User: The target is a helix-turn-helix protein from Fibrobacter.

Target sequence: MRYDIDVIQKAEKELLAQMQGATSLTKKRLSLDSGISRQHLGLIAKGKRNFSLKSFCDLADAFGCTATELMAKLEAIMMELVKLQVSMAADKTKGINYVKSTSGKNAQKPSKELKDGKKL

Starting binder: MSERERERLRERREREMSELLFAFLLKFHRVFRRRGNGAAIERAFSFALKLEEPALDATPEEMRRLEREARAFMRAGEREAAA

Backbone model:
Amino acid sequence: MRYDIDVIQKAEKELLAQMQGATSLTKKRLSLDSGISRQHLGLIAKGKRNFSLKSFCDLADAFGCTATELMAKLEAIMMELVKLQVSMAADKTKGINYVKSTSGKNAQKPSKELKDGKKL
Amino acid sequence: MSERERERLRERREREMSELLFAFLLKFHRVFRRRGNGAAIERAFSFALKLEEPALDATPEEMRRLEREARAFMRAGEREAAA
């Protein structure tokens, strides 16, 4: 499996925030419409709990979409989180934060020696 | 076992089963959505829900069986996705 639990929890937190913003539904209204307790929704909003599969499907109903549509949105958020993690790791290994770390990595691509081409 | 302990056990089982089934569904969904096979995705959701609901009230013995079924379902889905 490509995604781990921490990424899923962060994505579910972000998904809840995005869908609440898009629909203007409060956690109170979601709780009423989905049957998920306000306490459980609050824990998810804090990134401390995952949805069960049942509660995920019930949440989709409350937002007026299918479970597969909601899963696609979750996956999109997870992919963004993974890209951010990769980008942050790449920035760190490149050392180009302009803090003095201009070891230009890039400047010294060690591939130039063979490039004699035929011109020289 | 107190009612509070039963509630904590149920929440733990729900979390464990949810972790297994969500990870599987995300992988399955990714593959089959790209192939345009929405029916396979819906069948996977339906099957996964049938595993999760009994886990809420399962004895430890029933829970072990449901976990084996969930893992078998996930492995069959991985084979289907590779085809």

Reply: All structures and binding outcomes here are computed predictions, not laboratory measurements.

User: How does the binder variant with R30H, E42D and E52F compare with the start?

Reply: Arg30 sits in helix 1, Glu42 and Glu52 in helix 2; their contacts are unknown because the start cannot be placed reliably. The variant probably underperforms it. Its placement is also uncertain, leaving the drop unexplained. The start remains the parent sequence.

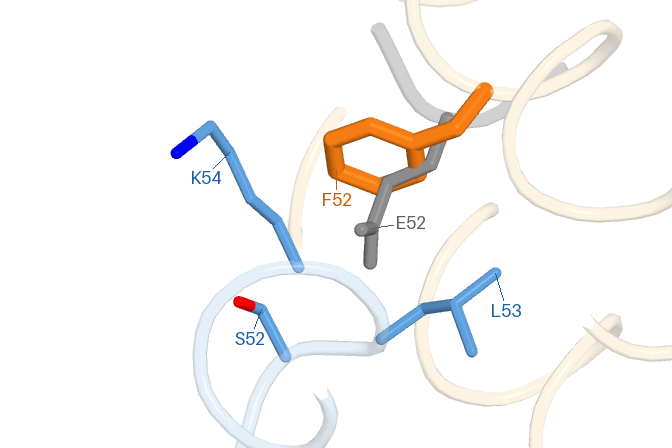
E52F near target Ser52, Leu53 and Lys54, with the old side chain gray, the new one orange and target residues blue. Only one of the repeated predictions is pictured each time, with dashes for its possible hydrogen bonds; the discussion ignores those that don't recur across predictions.

User: Can I order L26P, L49F and E52D without losing binding?

Reply: Leu26 in helix 1 and Leu49 and Glu52 in helix 2 have no dependable contacts to compare. Binding likely drops, so no. No trustworthy pose emerges, though proline may disrupt helix 1.

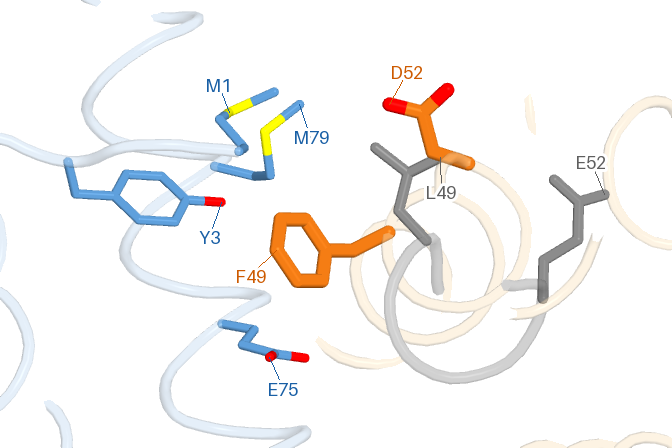
E52D and L49F, with the old binder laid onto the new pose and target Met1, Tyr3, Glu75 and Met79 drawn.

User: Does A23P hurt binding?

Reply: Ala23 lies in helix 1, its partners unknown. The replacement is predicted to help, and joins the parent sequence. The binder now adopts a credible pose, with Pro23 against target Ile8. Its compact nonpolar ring may suit that surface or adjust the helix.

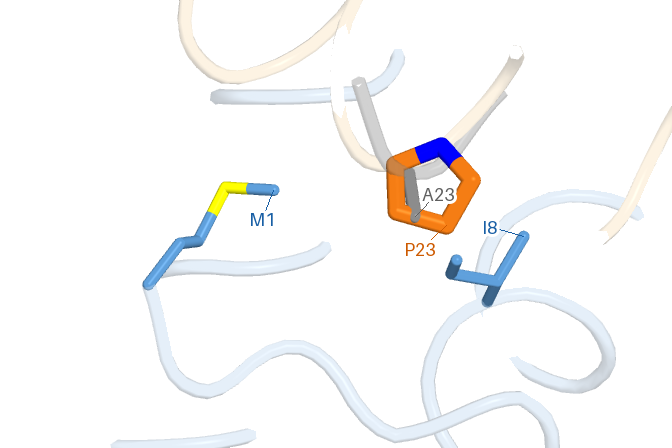
A23P beside target Met1 and Ile8.

User: Do F22M, I41E and E52Y make a better binder?

Reply: Phe22 in helix 1 contacts target Leu53, Phe56, Met71 and Leu74. In helix 2, Ile41 touches target Thr68, and Glu52 hydrogen-bonds to the target backbone. The prediction is a worse binder, with no reliable pose and no single replacement to blame.

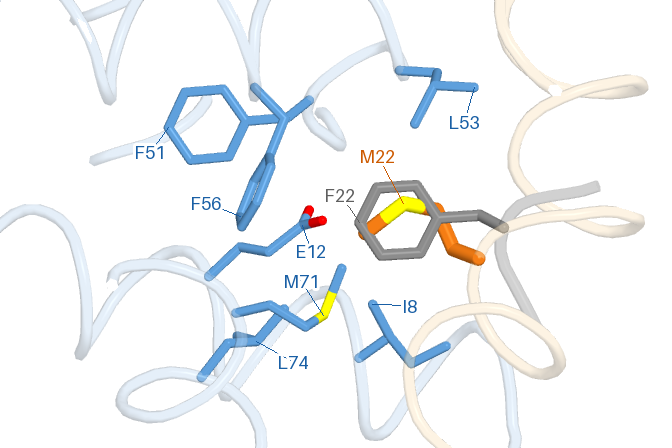
F22M among target Leu53, Phe56, Met71 and Leu74.

User: Is E52V alone likely to make the binder stickier?

Reply: Glu52 rests against target Leu53 and hydrogen-bonds to the backbone of Leu53 and Lys54. The variant is likely less sticky. Its placement becomes uncertain, plausibly because valine's side chain cannot accept those hydrogen bonds.

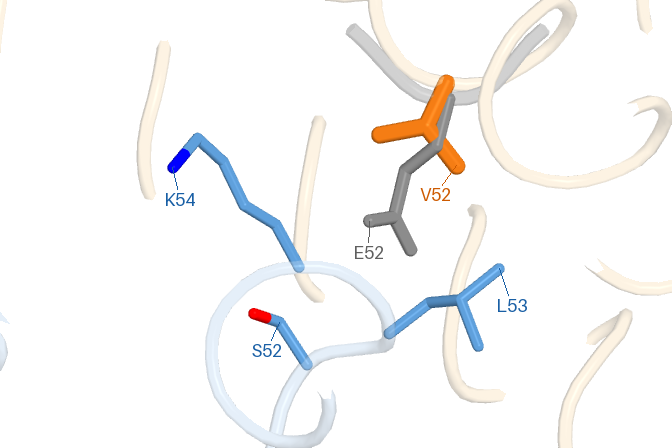
E52V beside target Ser52, Leu53 and Lys54.

User: Evaluate L26P, K27T and L49Y against the parent sequence.

Reply: Leu26 nestles among target Tyr3, Ile8, Met71, Leu74 and Met78. Neighboring Lys27 touches target Met1, and Leu49 meets target Leu53, Lys54 and Cys57. This variant probably underperforms by a wide margin. It has no dependable pose; proline could distort the helix, or tyrosine crowd its site.

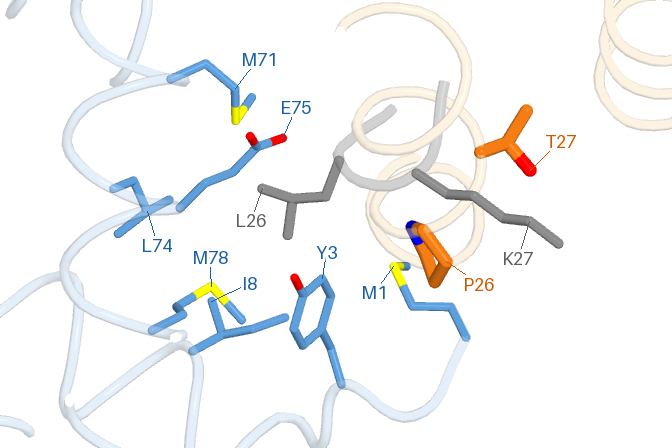
L26P and K27T laid onto the earlier pose, near target Met1, Tyr3 and Met71.

User: Can I safely order L26S, K27E and A48M?

Reply: Leu26 covers that same nonpolar patch, Lys27 reaches target Met1, and Ala48 in helix 2 grazes target Leu53. No, binding likely drops sharply. The pose is unresolved. Small, polar serine would cover the patch poorly, though its effect is not isolated.

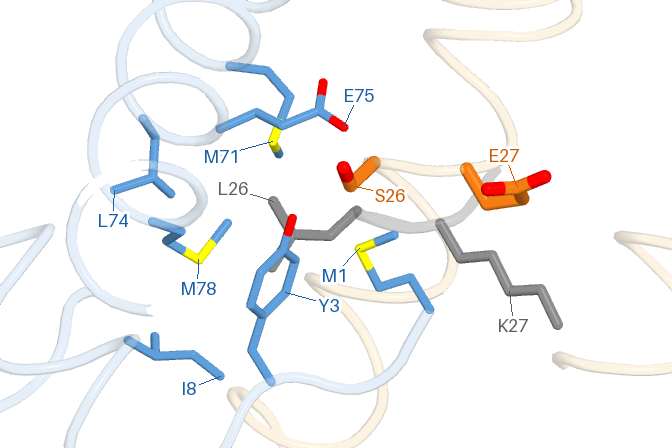
L26S and K27E near target Met1, Tyr3, Ile8 and Leu74.

User: Does I41Y hurt binding?

Reply: Ile41 leans on target Thr68. Predicted binding is essentially unchanged, and the parent sequence keeps isoleucine. Tyr41 still meets target Thr68, suggesting room for a ring. Changes elsewhere may cancel out: binder Phe45 gains target Cys57, for example, while binder His29 loses its hydrogen bond to the Thr68 backbone.

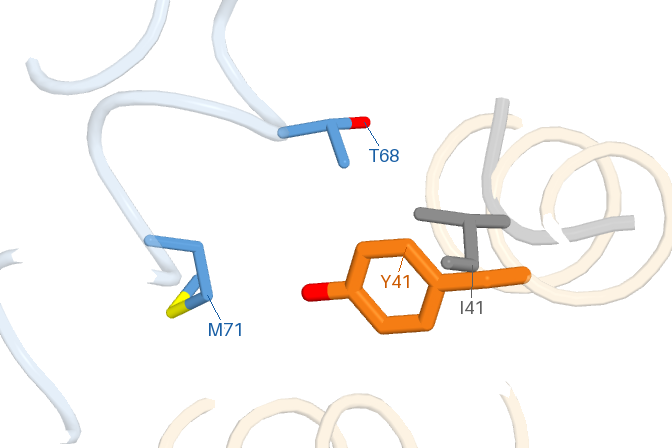
I41Y beside target Thr68 and Met71.

User: Do L21Q, F22A and R33M improve the binder?

Reply: Along helix 1, Leu21 touches target Leu53, Phe22 fills the pocket beside target Phe56, and Arg33 meets target Ala72. The variant is predicted to be much worse. It cannot be placed confidently, perhaps because glutamine and alanine strip away nonpolar packing.

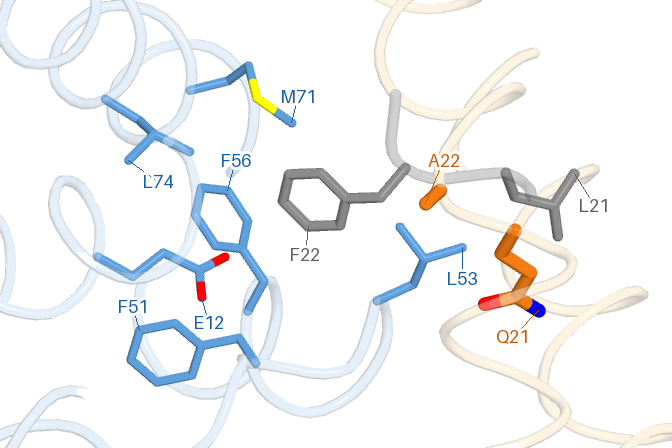
F22A and L21Q laid onto the earlier pose, near target Leu53, Phe56 and Leu74.

User: Are F22V, L25I and I41F likely to make it stickier?

Reply: Phe22 and Leu25, a helical turn apart, both contact target Leu53, while Ile41 meets target Thr68. The binder is likely far less sticky. No clear pose remains. Valine may underfill the pocket, and both valine and isoleucine branch near the backbone, which helices tend to disfavor.

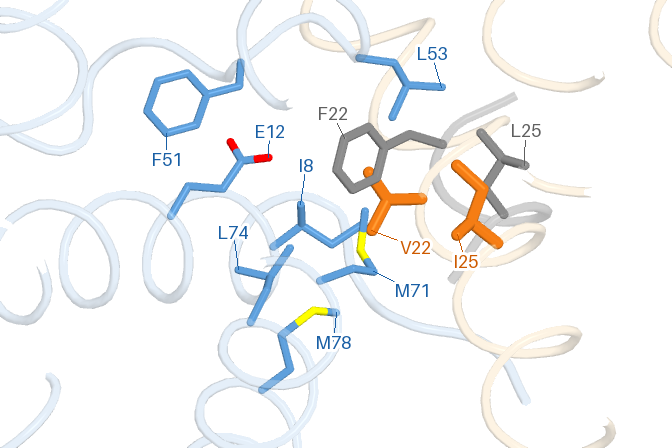
F22V and L25I near target Ile8, Leu53 and Met71.

User: Evaluate E14I, F22R and E52R.

Reply: Glu14 in helix 1 hydrogen-bonds to target Ser52, Phe22 occupies its pocket, and Glu52 holds the target backbone. The variant probably falls far short of the parent sequence. Its pose is uncertain; burying a charge and removing hydrogen-bond acceptors could both contribute.

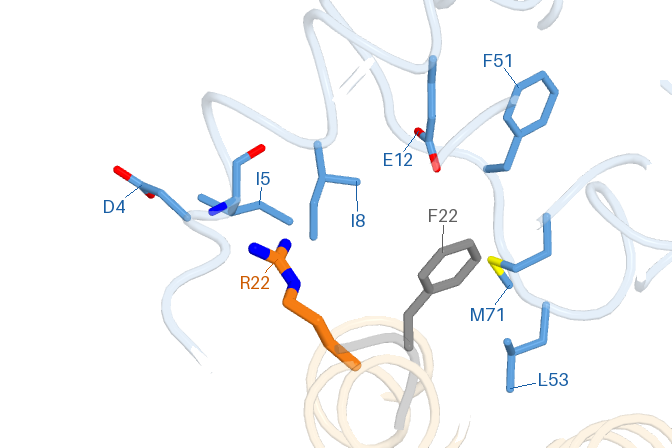
F22R laid onto the earlier pose, near target Ile5, Ile8, Glu12 and Leu53.

User: Can I order F22W, G38R and F47I without losing binding?

Reply: Phe22 contacts target Leu53, Phe56, Met71 and Leu74; Gly38 and Phe47 in helix 2 make no consistent contact. Yes, predicted binding improves greatly, and all three enter the parent sequence. Trp22 trades target Met71 for Ile5 and hydrogen-bonds to the backbone of target Phe51. Its larger ring and NH donor plausibly explain the gain, as Arg38 and Ile47 stay off the interface.

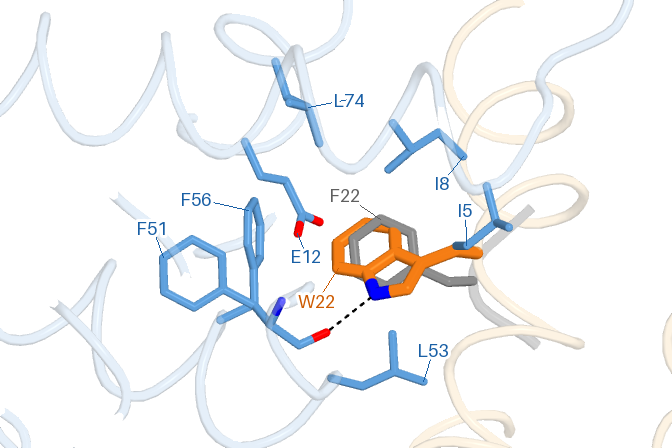
F22W among target Ile5, Phe51, Leu53 and Phe56.

User: Does L26F hurt binding?

Reply: Leu26 now touches target Tyr3, Ile8, Met71 and Leu74. Yes, predicted binding suffers badly. Phe26 reaches target Met78 but loses Ile8, while binder Trp22 loses target Leu74 and binder Pro23 loses target Tyr3. The rigid ring may displace its neighbors.

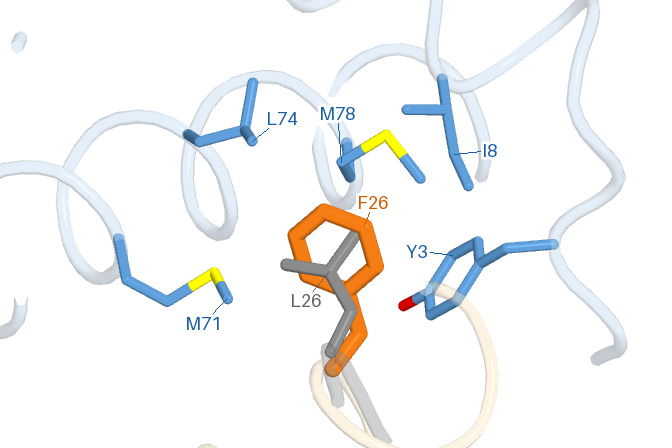
L26F among target Tyr3, Ile8, Met71, Leu74 and Met78.

User: Does L49I make a better binder?

Reply: Leu49 lies against target Leu53, Lys54 and Cys57. No, a much worse one is predicted. Ile49 misses target Cys57, and binder Phe45 loses target Leu53. Isoleucine matches leucine in size, so shape seems to matter here.

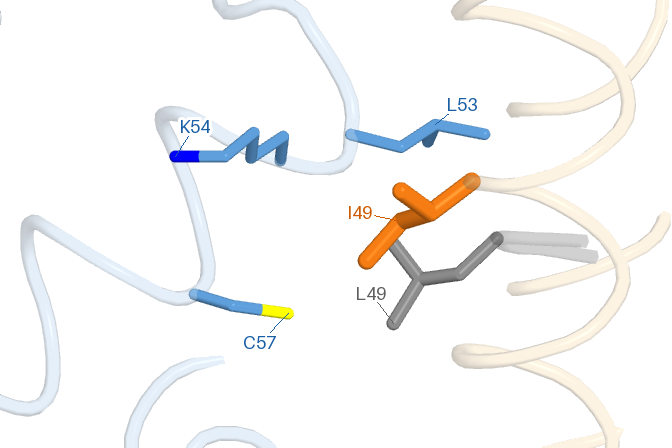
L49I beside target Leu53, Lys54 and Cys57.

User: Is L49A likely to make it stickier?

Reply: Leu49 spans those same target residues. The variant is likely far less sticky. Ala49 only brushes target Leu53, binder Phe45 loses that residue, and binder Glu52 loses its hydrogen bond to target Lys54. Leucine's reach apparently supports the neighboring contacts too.

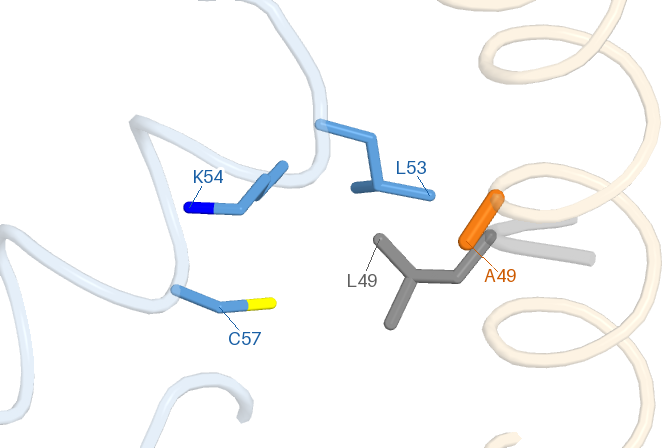
L49A beside target Leu53, Lys54 and Cys57.

User: Evaluate W22F against the parent sequence.

Reply: Trp22 contacts target Ile5, Leu53, Phe56 and Leu74 and bonds to the Phe51 backbone. The variant probably underperforms heavily. Phe22 stays in the pocket, adding target Ser52 and Met71, but loses Ile5 and the hydrogen bond. With binder Arg38 and Ile47 retained, this isolates tryptophan's predicted advantage.

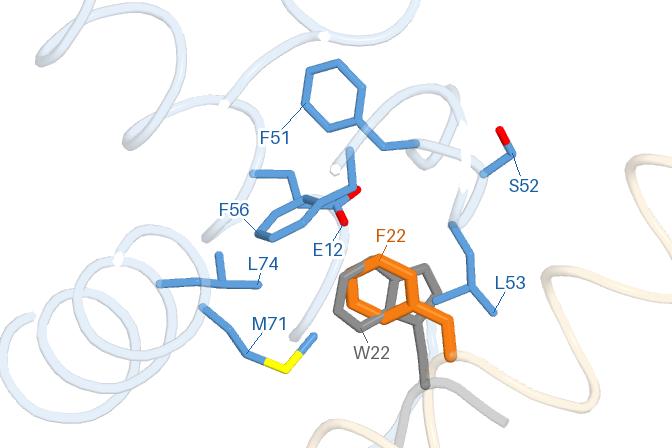
W22F among target Phe51, Ser52, Leu53 and Phe56.

User: Can I order P54A without worrying about binding?

Reply: Binder Pro54, in helix 2, has no lasting target contact. Yes, binding is expected to improve, and the parent sequence takes this replacement. Ala54 also stays off the target, so contacts do not explain the gain; alanine may steady the helix near binder Glu52.

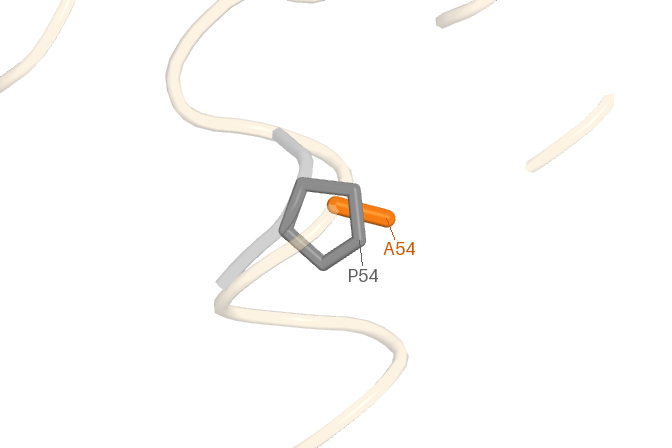
P54A, with no target residue close enough to draw.

User: Do E11M, R33Q and L49H hurt binding?

Reply: Glu11 in helix 1 grazes target His40, Arg33 touches target Ala72 and forms a salt bridge with Glu75, and Leu49 meets target Leu53, Lys54 and Cys57. Yes, predicted binding falls steeply. Met11 brushes target Arg49, Gln33 loses the bridge, and His49 keeps only target Lys54. Binder Arg30 takes over the bridge, so lost packing at position 49 is a plausible, though unisolated, cause.

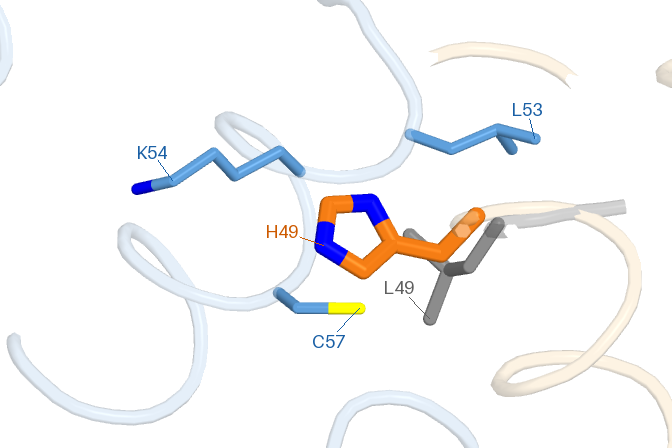
L49H beside target Leu53, Lys54 and Cys57.

User: Does E52M make a better binder?

Reply: Glu52 touches target Ser52 and Leu53 and hydrogen-bonds to the backbone of Leu53 and Lys54. No, the prediction is far worse, with no reliable pose. Methionine offers similar length without the carboxylate, suggesting, as valine does, that those hydrogen bonds matter.

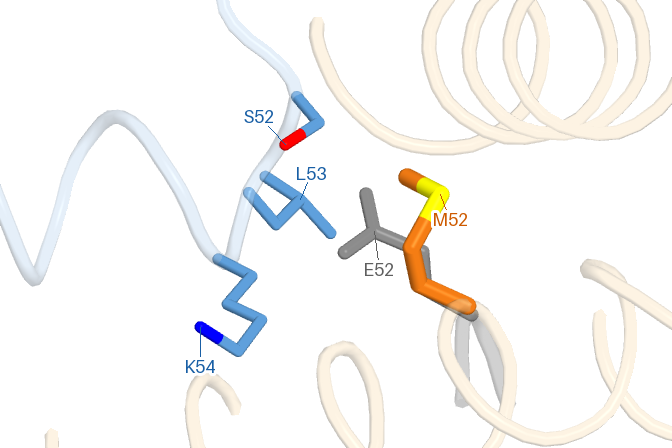
E52M beside target Ser52, Leu53 and Lys54.

User: Which variant ranks best overall?

Reply: The one carrying F22W, A23P, G38R, F47I and P54A. It has a confidently modelled interface and is predicted to bind far better than the start.

Its sequence: MSERERERLRERREREMSELLWPFLLKFHRVFRRRGNRAAIERAFSIALKLEEAALDATPEEMRRLEREARAFMRAGEREAAA

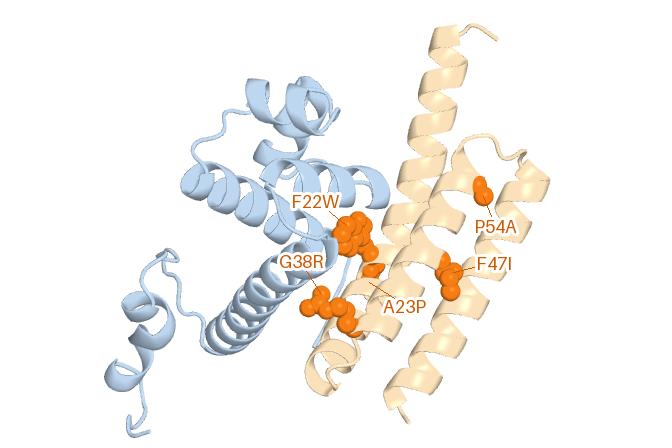
The whole final complex, target pale blue and binder pale orange, with side chains that differ from the start as orange spheres.

User: What does this target want from a binder?

Reply: The predictions favor closely fitted nonpolar side chains anchored by hydrogen bonds to the target backbone. On helix 1, that means Trp22 filling the pocket and bonding to target Phe51, compact Pro23 against target Tyr3 and Ile8, and Leu26 over the patch around target Met71 and Leu74. Binder Leu21 and Leu25 cover target Leu53, while binder His29 and Arg33 add polar contacts, though none of these four is varied alone.

On helix 2, they favor Leu49 alongside Phe45, both reaching target Leu53 and Cys57, and Glu52's carboxylate on the target backbone. Position 41 tolerates tyrosine, and position 54 does better with alanine than proline.

They argue against smaller side chains at 22, phenylalanine at 26, shorter or differently branched residues at 49, and nonpolar ones at 52. Even a replacement as conservative as leucine to isoleucine can cost much of the predicted binding.